Interviewer: The target is a Longin domain-containing protein from Peronosporaceae: MSIFYCVVANSHCPLAEHSNGGDKSMNEFAQKLLKKLNLAEDAVESMDFDGKTYSYRVDNEVAYVCVTNAAFGKSSAALFLKHINQLFDNQFGIRGKATKLKLDMNRDFAPTLKKQMVSLERQ

The starting nanobody, numbered sequentially, is: QVQLAESGGGLVQPGGSLRLSCSASGGSAELFYMGWYRQAPGKQRELVASILLSTGGRTNYADSVKGRFTISRDNVEKRVYLEMNNLKPEDTAVYYCNAESMFDDYWGQGTQVTVSS

Predicted complex (target, then binder):
Amino acid sequence: MSIFYCVVANSHCPLAEHSNGGDKSMNEFAQKLLKKLNLAEDAVESMDFDGKTYSYRVDNEVAYVCVTNAAFGKSSAALFLKHINQLFDNQFGIRGKATKLKLDMNRDFAPTLKKQMVSLERQ
Amino acid sequence: QVQLAESGGGLVQPGGSLRLSCSASGGSAELFYMGWYRQAPGKQRELVASILLSTGGRTNYADSVKGRFTISRDNVEKRVYLEMNNLKPEDTAVYYCNAESMFDDYWGQGTQVTVSS
């Protein structure tokens, strides 16, 4: 069970990301998917594409996307993204929605993403 | 390699309805997004409606068509529809089907919709 990639974005740009190894094509498709989302509408959904599961959560104009294998499970991915959402909001508040600077929060939040992604691989 | 074919355009009076259809055929590329765009003479092509080919089938609409147009898909036959109700003269345009894969964009040749008395 693996989480390969996670990215947080607002309506302007990606804000923070972490890749847990693997093929860059997953990162690229997650970015293409982000460009098609309407962040004005809250959502919790998933898409199977090219042998991976792309799960996304939209909350208050911020999107949270992760890429997993099928064994991880869509319900588990949704719970992971809910937890990332809570951590992100606690740390950045409304700044996450407003910034227009690409990867503005990456230095501060990528370690948190890494920690959470690694801790769930044992389950 | 993927080919898109539109149908269902035509001439209709204001307040009328049309249903556009777009089928995708050929190629091996996995599609994740399909949509309808339109272009009136002298204007730029604009998004009308789109659908993600996800389990939820999440849709998006231009503000000018919300409540009047509906995009839907047929999961069995790589096909999307645009149901257009309460048509207005400002909806007059060439309507293009669009689909995307990981690496490529695909466009149909367009179908004319004319809303006139």

Designer: All structures and binding outcomes here are computed predictions, and none has been measured.

Interviewer: What do the binder edits E30I and G56R do?

Designer: They are expected to reduce affinity sharply. In CDR1, E30 rests on target F49 and hydrogen-bonds to the backbone of target D50, despite their like charges. In CDR2, G56 grazes target E45. The candidate has no reliable pose to explain the loss.

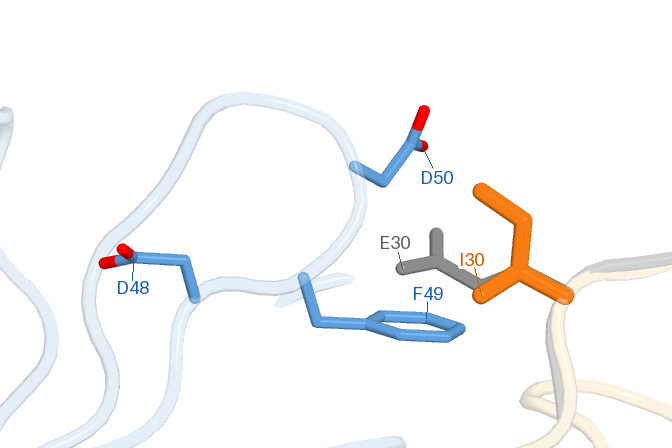
E30I near target D48, F49 and D50, with the old side chain gray, the new one orange and target residues blue. The close-ups each come from a single predicted structure, whose polar contacts are dashed; some don't hold up in repeat predictions, and the text doesn't count them.

Interviewer: And G56R with E100D?

Designer: Predicted affinity is about unchanged, so the parent stays. R56 reaches the target strand at V44 and E45, and the shorter D100 in CDR3 keeps the salt bridge to target K36. Binder E30 loses its bond to target D50, so gains and losses may cancel.

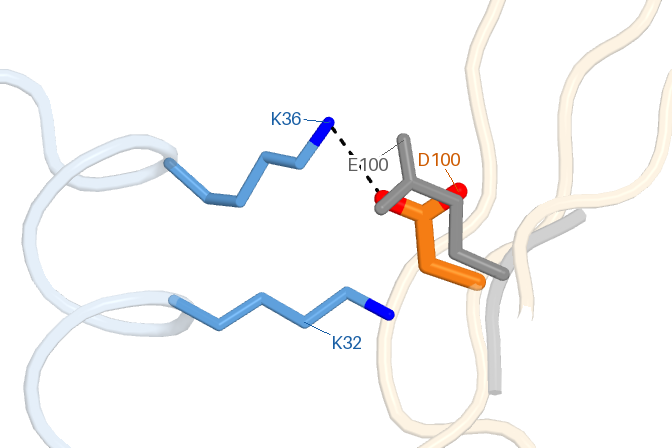
E100D with target K32 and K36.

Interviewer: What about E30I with R58Q?

Designer: This pair is expected to enhance affinity and becomes the parent. I30 still lies against target F49, without placing an acid beside D50. In CDR2, Q58 gives up arginine's salt bridge to target E41 but hydrogen-bonds to the backbones of N38 and E41, and through its own backbone to E45. Either edit could be responsible.

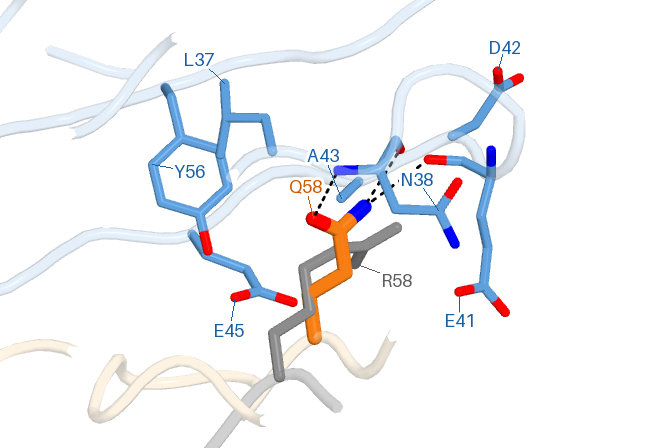
R58Q among target N38, E41, E45 and their neighbors.

Interviewer: Suppose that parent takes S28N and G56R.

Designer: A large drop in affinity is expected. Binder position 28 has no stable contact either way, while R56 gains packing and a backbone bond with target E45. These contacts don't explain the drop.

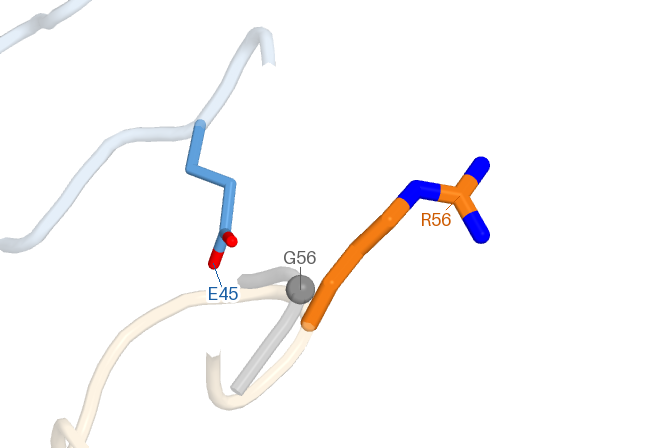
G56R beside target E45.

Interviewer: How do Y33H and S101Q fare?

Designer: They are expected to reduce affinity greatly, and no dependable pose emerges. In the parent, Y33 leans on target K36 and S101 makes a backbone bond with target K32. Either edit might disturb the hold on that helix.

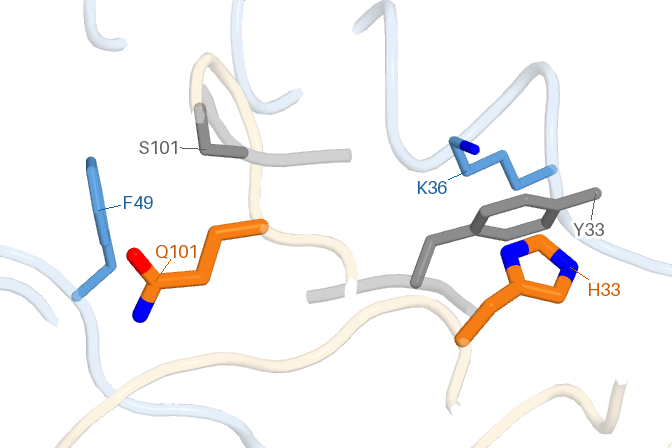
S101Q and Y33H with target K36 and F49.

Interviewer: What happens with F32V and T59H?

Designer: Predicted affinity falls steeply, with no trustworthy pose. Binder F32 spans target F29, K32, L33 and K36 on the helix and M47 on a strand, a reach valine probably cannot match. T59, which makes a backbone bond with target N38, changes too, so the cause is uncertain.

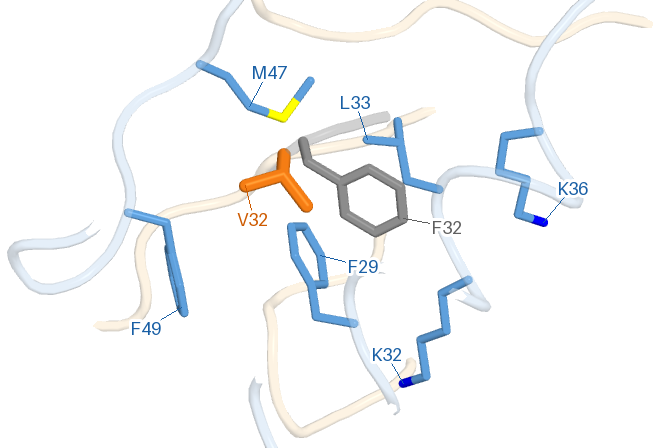
F32V against target F29, K32, L33, K36, M47 and F49.

Interviewer: And F32L with T59N?

Designer: Again the edits are expected to reduce affinity sharply, leaving the pose unresolved. Leucine is hydrophobic but lacks the broad ring that covers the target helix. The edit beside target N38 may also contribute.

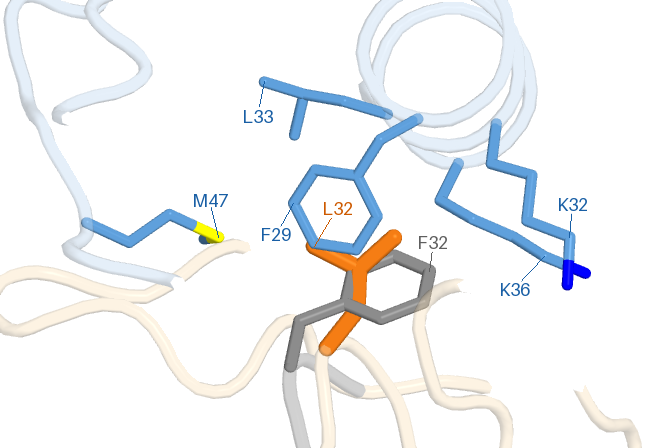
F32L against target F29, K32, L33, K36 and M47.

Interviewer: What if F32L comes with E100P?

Designer: A large loss of affinity is predicted, also without a reliable pose. Besides removing the ring, this removes the acid that pairs with target K32 and K36, and proline constrains the CDR3 backbone.

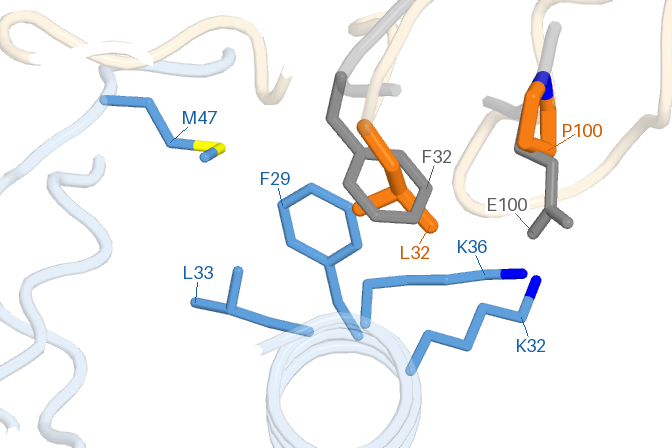
F32L and E100P near target F29, K32, L33, K36 and M47.

Interviewer: What do G57F and T59R change?

Designer: They are expected to reduce affinity. R59 keeps the backbone bond with target N38, but F57 loses glycine's backbone bond with target E45 and finds no lasting contact. Binder S54 and Q58 also lose bonds to E45 while T55 and G56 gain them, suggesting a less favorable CDR2 arrangement.

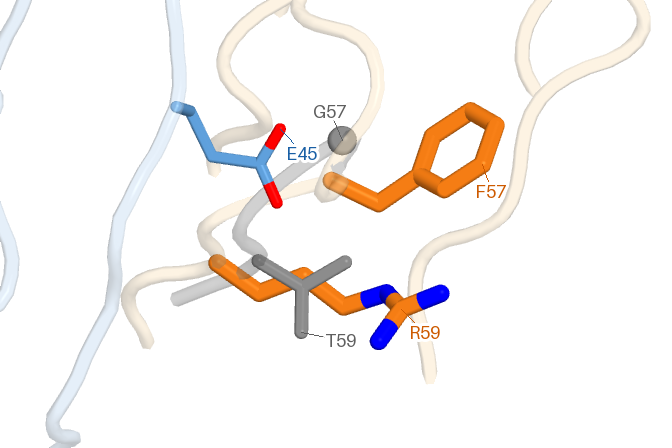
T59R and G57F near target E45.

Interviewer: How about L53F and S54G?

Designer: Expected affinity is lower. Binder position 53 only brushes target M47 with either side chain. Glycine gives up serine's hydrogen bonds to target E45 and Y56 and its packing on M47 and Y56, plausibly loosening CDR2 from the strands.

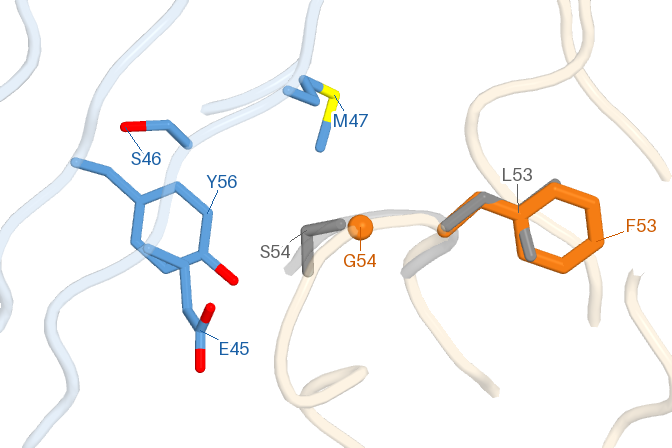
S54G and L53F with target E45, S46, M47 and Y56.

Interviewer: And Y33D with S54T?

Designer: These are expected to reduce affinity heavily, and the pose is uncertain. Aspartate removes the ring lying against target K36. Threonine keeps a hydroxyl, but its extra methyl might crowd serine's place near target M47 and Y56.

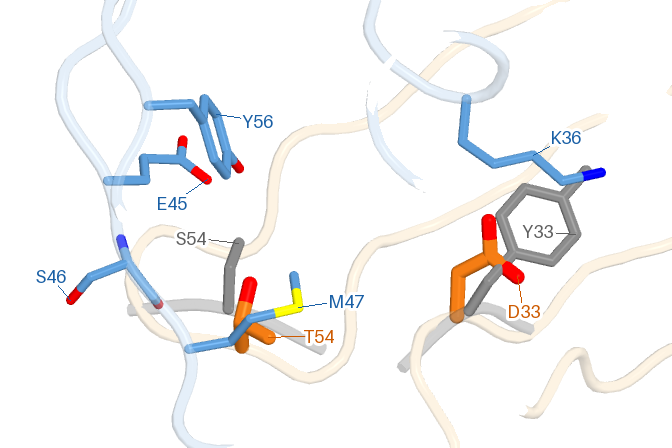
S54T and Y33D laid onto the parent's pose, with target K36, E45, S46, M47 and Y56.

Interviewer: What comes of T55E with G56R?

Designer: The candidate is expected to enhance affinity and becomes the parent. E55 trades threonine's bonds with target S46 for a backbone bond with E45. R56 lies along target A43 and E45, bonding to E45 and the backbone of D42. In CDR3, D104 and D105 gain a backbone bond and a salt bridge, respectively, with target K32. Arginine plausibly suits this acidic stretch, but earlier candidates carrying it show no gain, so the credit goes to the pair.

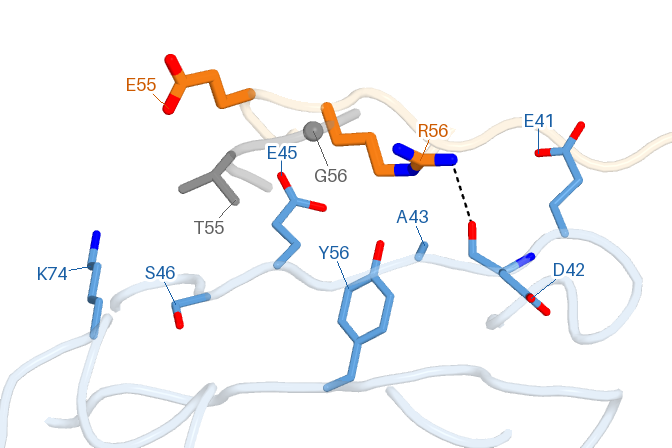
G56R and T55E near target D42, A43, E45, S46 and their neighbors.

Interviewer: From that parent, what do S101G and D105K do?

Designer: Predicted affinity drops a long way. G101 loses the backbone bond with target K32, and K105 replaces a salt-bridge partner of that lysine with a like charge. Binder E100 loses its bridge to K32 too, suggesting that this lysine prefers acidic company.

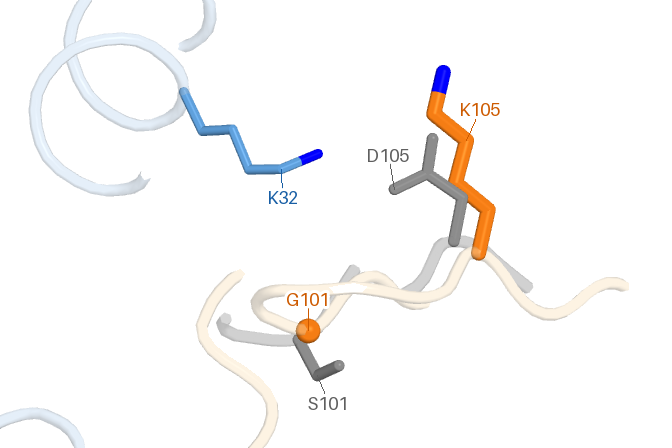
S101G and D105K beside target K32.

Interviewer: And Y33I with F103L?

Designer: Affinity is expected to stay about level, and the parent remains. I33 packs against target K36 as tyrosine does, so a ring appears dispensable there. Binder position 103 only skims the helix either way.

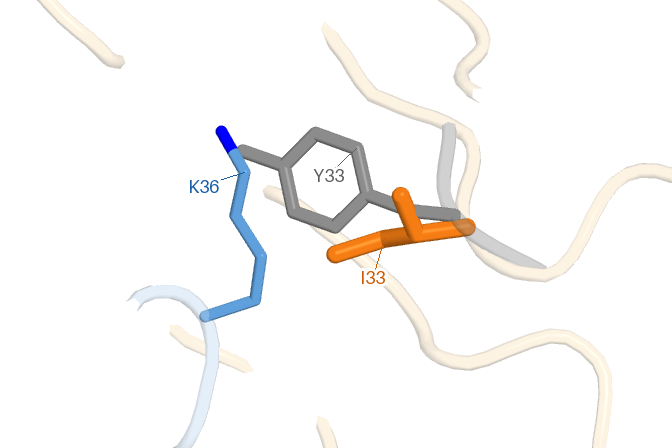
Y33I beside target K36.

Interviewer: What about L52Y and Q58M?

Designer: They are expected to reduce affinity severely, with no credible pose. Binder L52 sits against target Y56, where a larger ring may not fit. Methionine also lacks the amide with which Q58 can bond to the backbone of target N38.

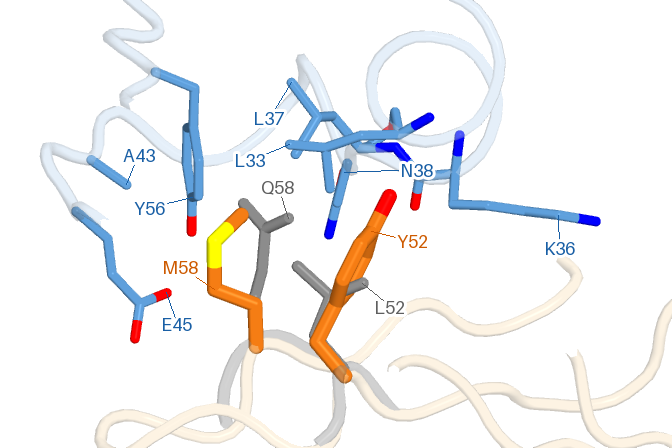
L52Y and Q58M laid onto the parent's pose, near target N38, Y56 and their neighbors.

Interviewer: How do Y33L and E55D compare?

Designer: The prediction is reduced affinity. Binder L33 still meets target K36, while D55 moves from target E45 to S46 and gains a salt bridge with K74. Meanwhile binder F32, L52 and R56 lose packing on target L33, Y56 and A43, respectively, which may outweigh the new contacts.

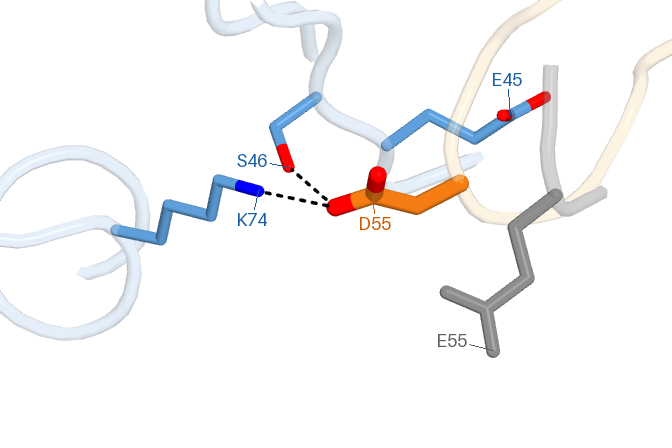
E55D with target E45, S46 and K74.

Interviewer: And Y33W with R56Y?

Designer: A large reduction in affinity is expected. W33 spreads over target F29, K32, L33 and K36, while binder F32 loses all of those but F29, as though displaced. The new tyrosine keeps the contacts with target A43 and E45 and swaps the D42 bond for one to E41, but brings no positive charge.

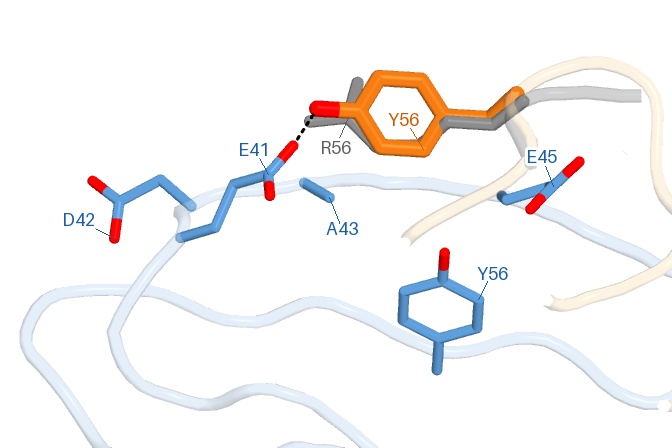
R56Y among target E41, D42, A43, E45 and Y56.

Interviewer: What follows from F32S and R56I?

Designer: Together they are expected to reduce affinity greatly. S32 still touches target F29 and F49 but leaves K32, L33 and K36. I56 keeps target E45 but loses D42 and A43. The hold on both helix and strand appears thinner.

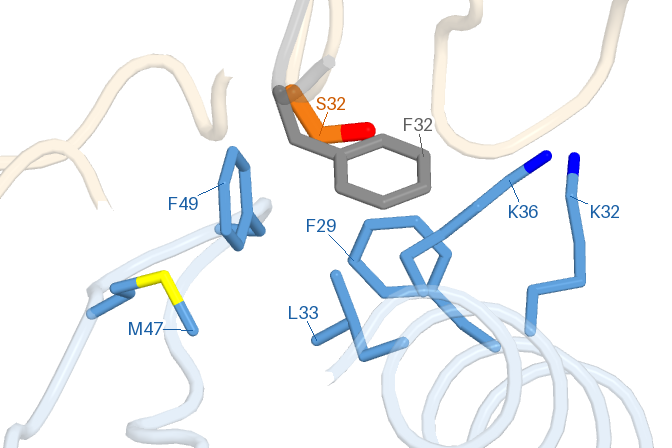
F32S facing target F29, K32, L33, K36, M47 and F49.

Interviewer: And S54M with Q58Y?

Designer: Expected affinity is much lower. M54 packs more widely on the target strands but loses serine's hydrogen bond to E45. Y58 moves from target N38 to E41 and A43, and binder T59 loses N38 as well. Extra packing seems a poor substitute for those polar anchors.

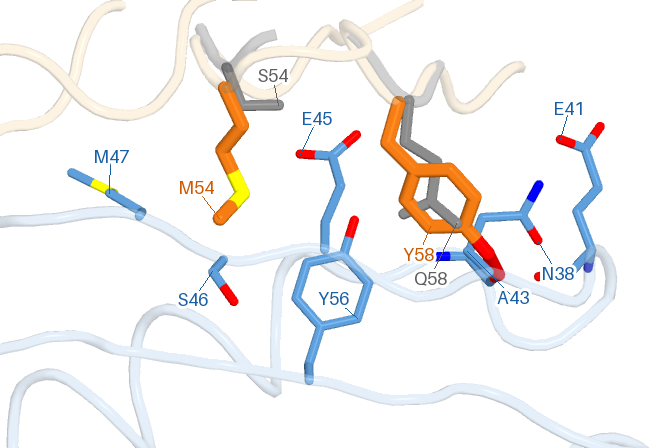
Q58Y and S54M near target N38, E41, A43, E45, M47 and their neighbors.

Interviewer: Which design comes out best overall?

Designer: The one carrying E30I, T55E, G56R and R58Q. Its modelled interface is confident, and it is expected to enhance affinity greatly over the start: QVQLAESGGGLVQPGGSLRLSCSASGGSAILFYMGWYRQAPGKQRELVASILLSERGQTNYADSVKGRFTISRDNVEKRVYLEMNNLKPEDTAVYYCNAESMFDDYWGQGTQVTVSS

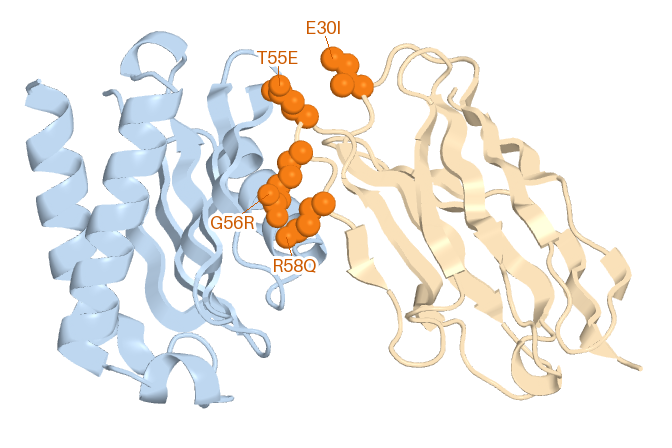
The final complex, with the target pale blue, the binder pale orange and side chains that differ from the start as orange spheres.

Interviewer: What does this target want from a binder?

Designer: The edits come in pairs, so single-position preferences are inferences. On the helix side, the predictions favor binder F32 covering target F29, K32, L33, K36 and nearby F49, with hydrophobic I30 also on F49 and M102 on F29. Tyrosine or isoleucine at binder position 33 can lie against target K36. Binder E100 and D105 supply acids for target K32, and E100 also pairs with K36.

Along the strands and adjoining loop, they favor binder L52 against target Y56, a small polar S54 bonding to E45, and E55 together with R56 along target D42 to E45. Binder Q58 and T59 hold target N38 through hydrogen bonds.

They argue against shrinking binder F32, putting tryptophan beside it, adding bulk at 52, 54 or 57, trading Q58 for a hydrophobic or aromatic side chain, and stripping the acids that face the target's lysines.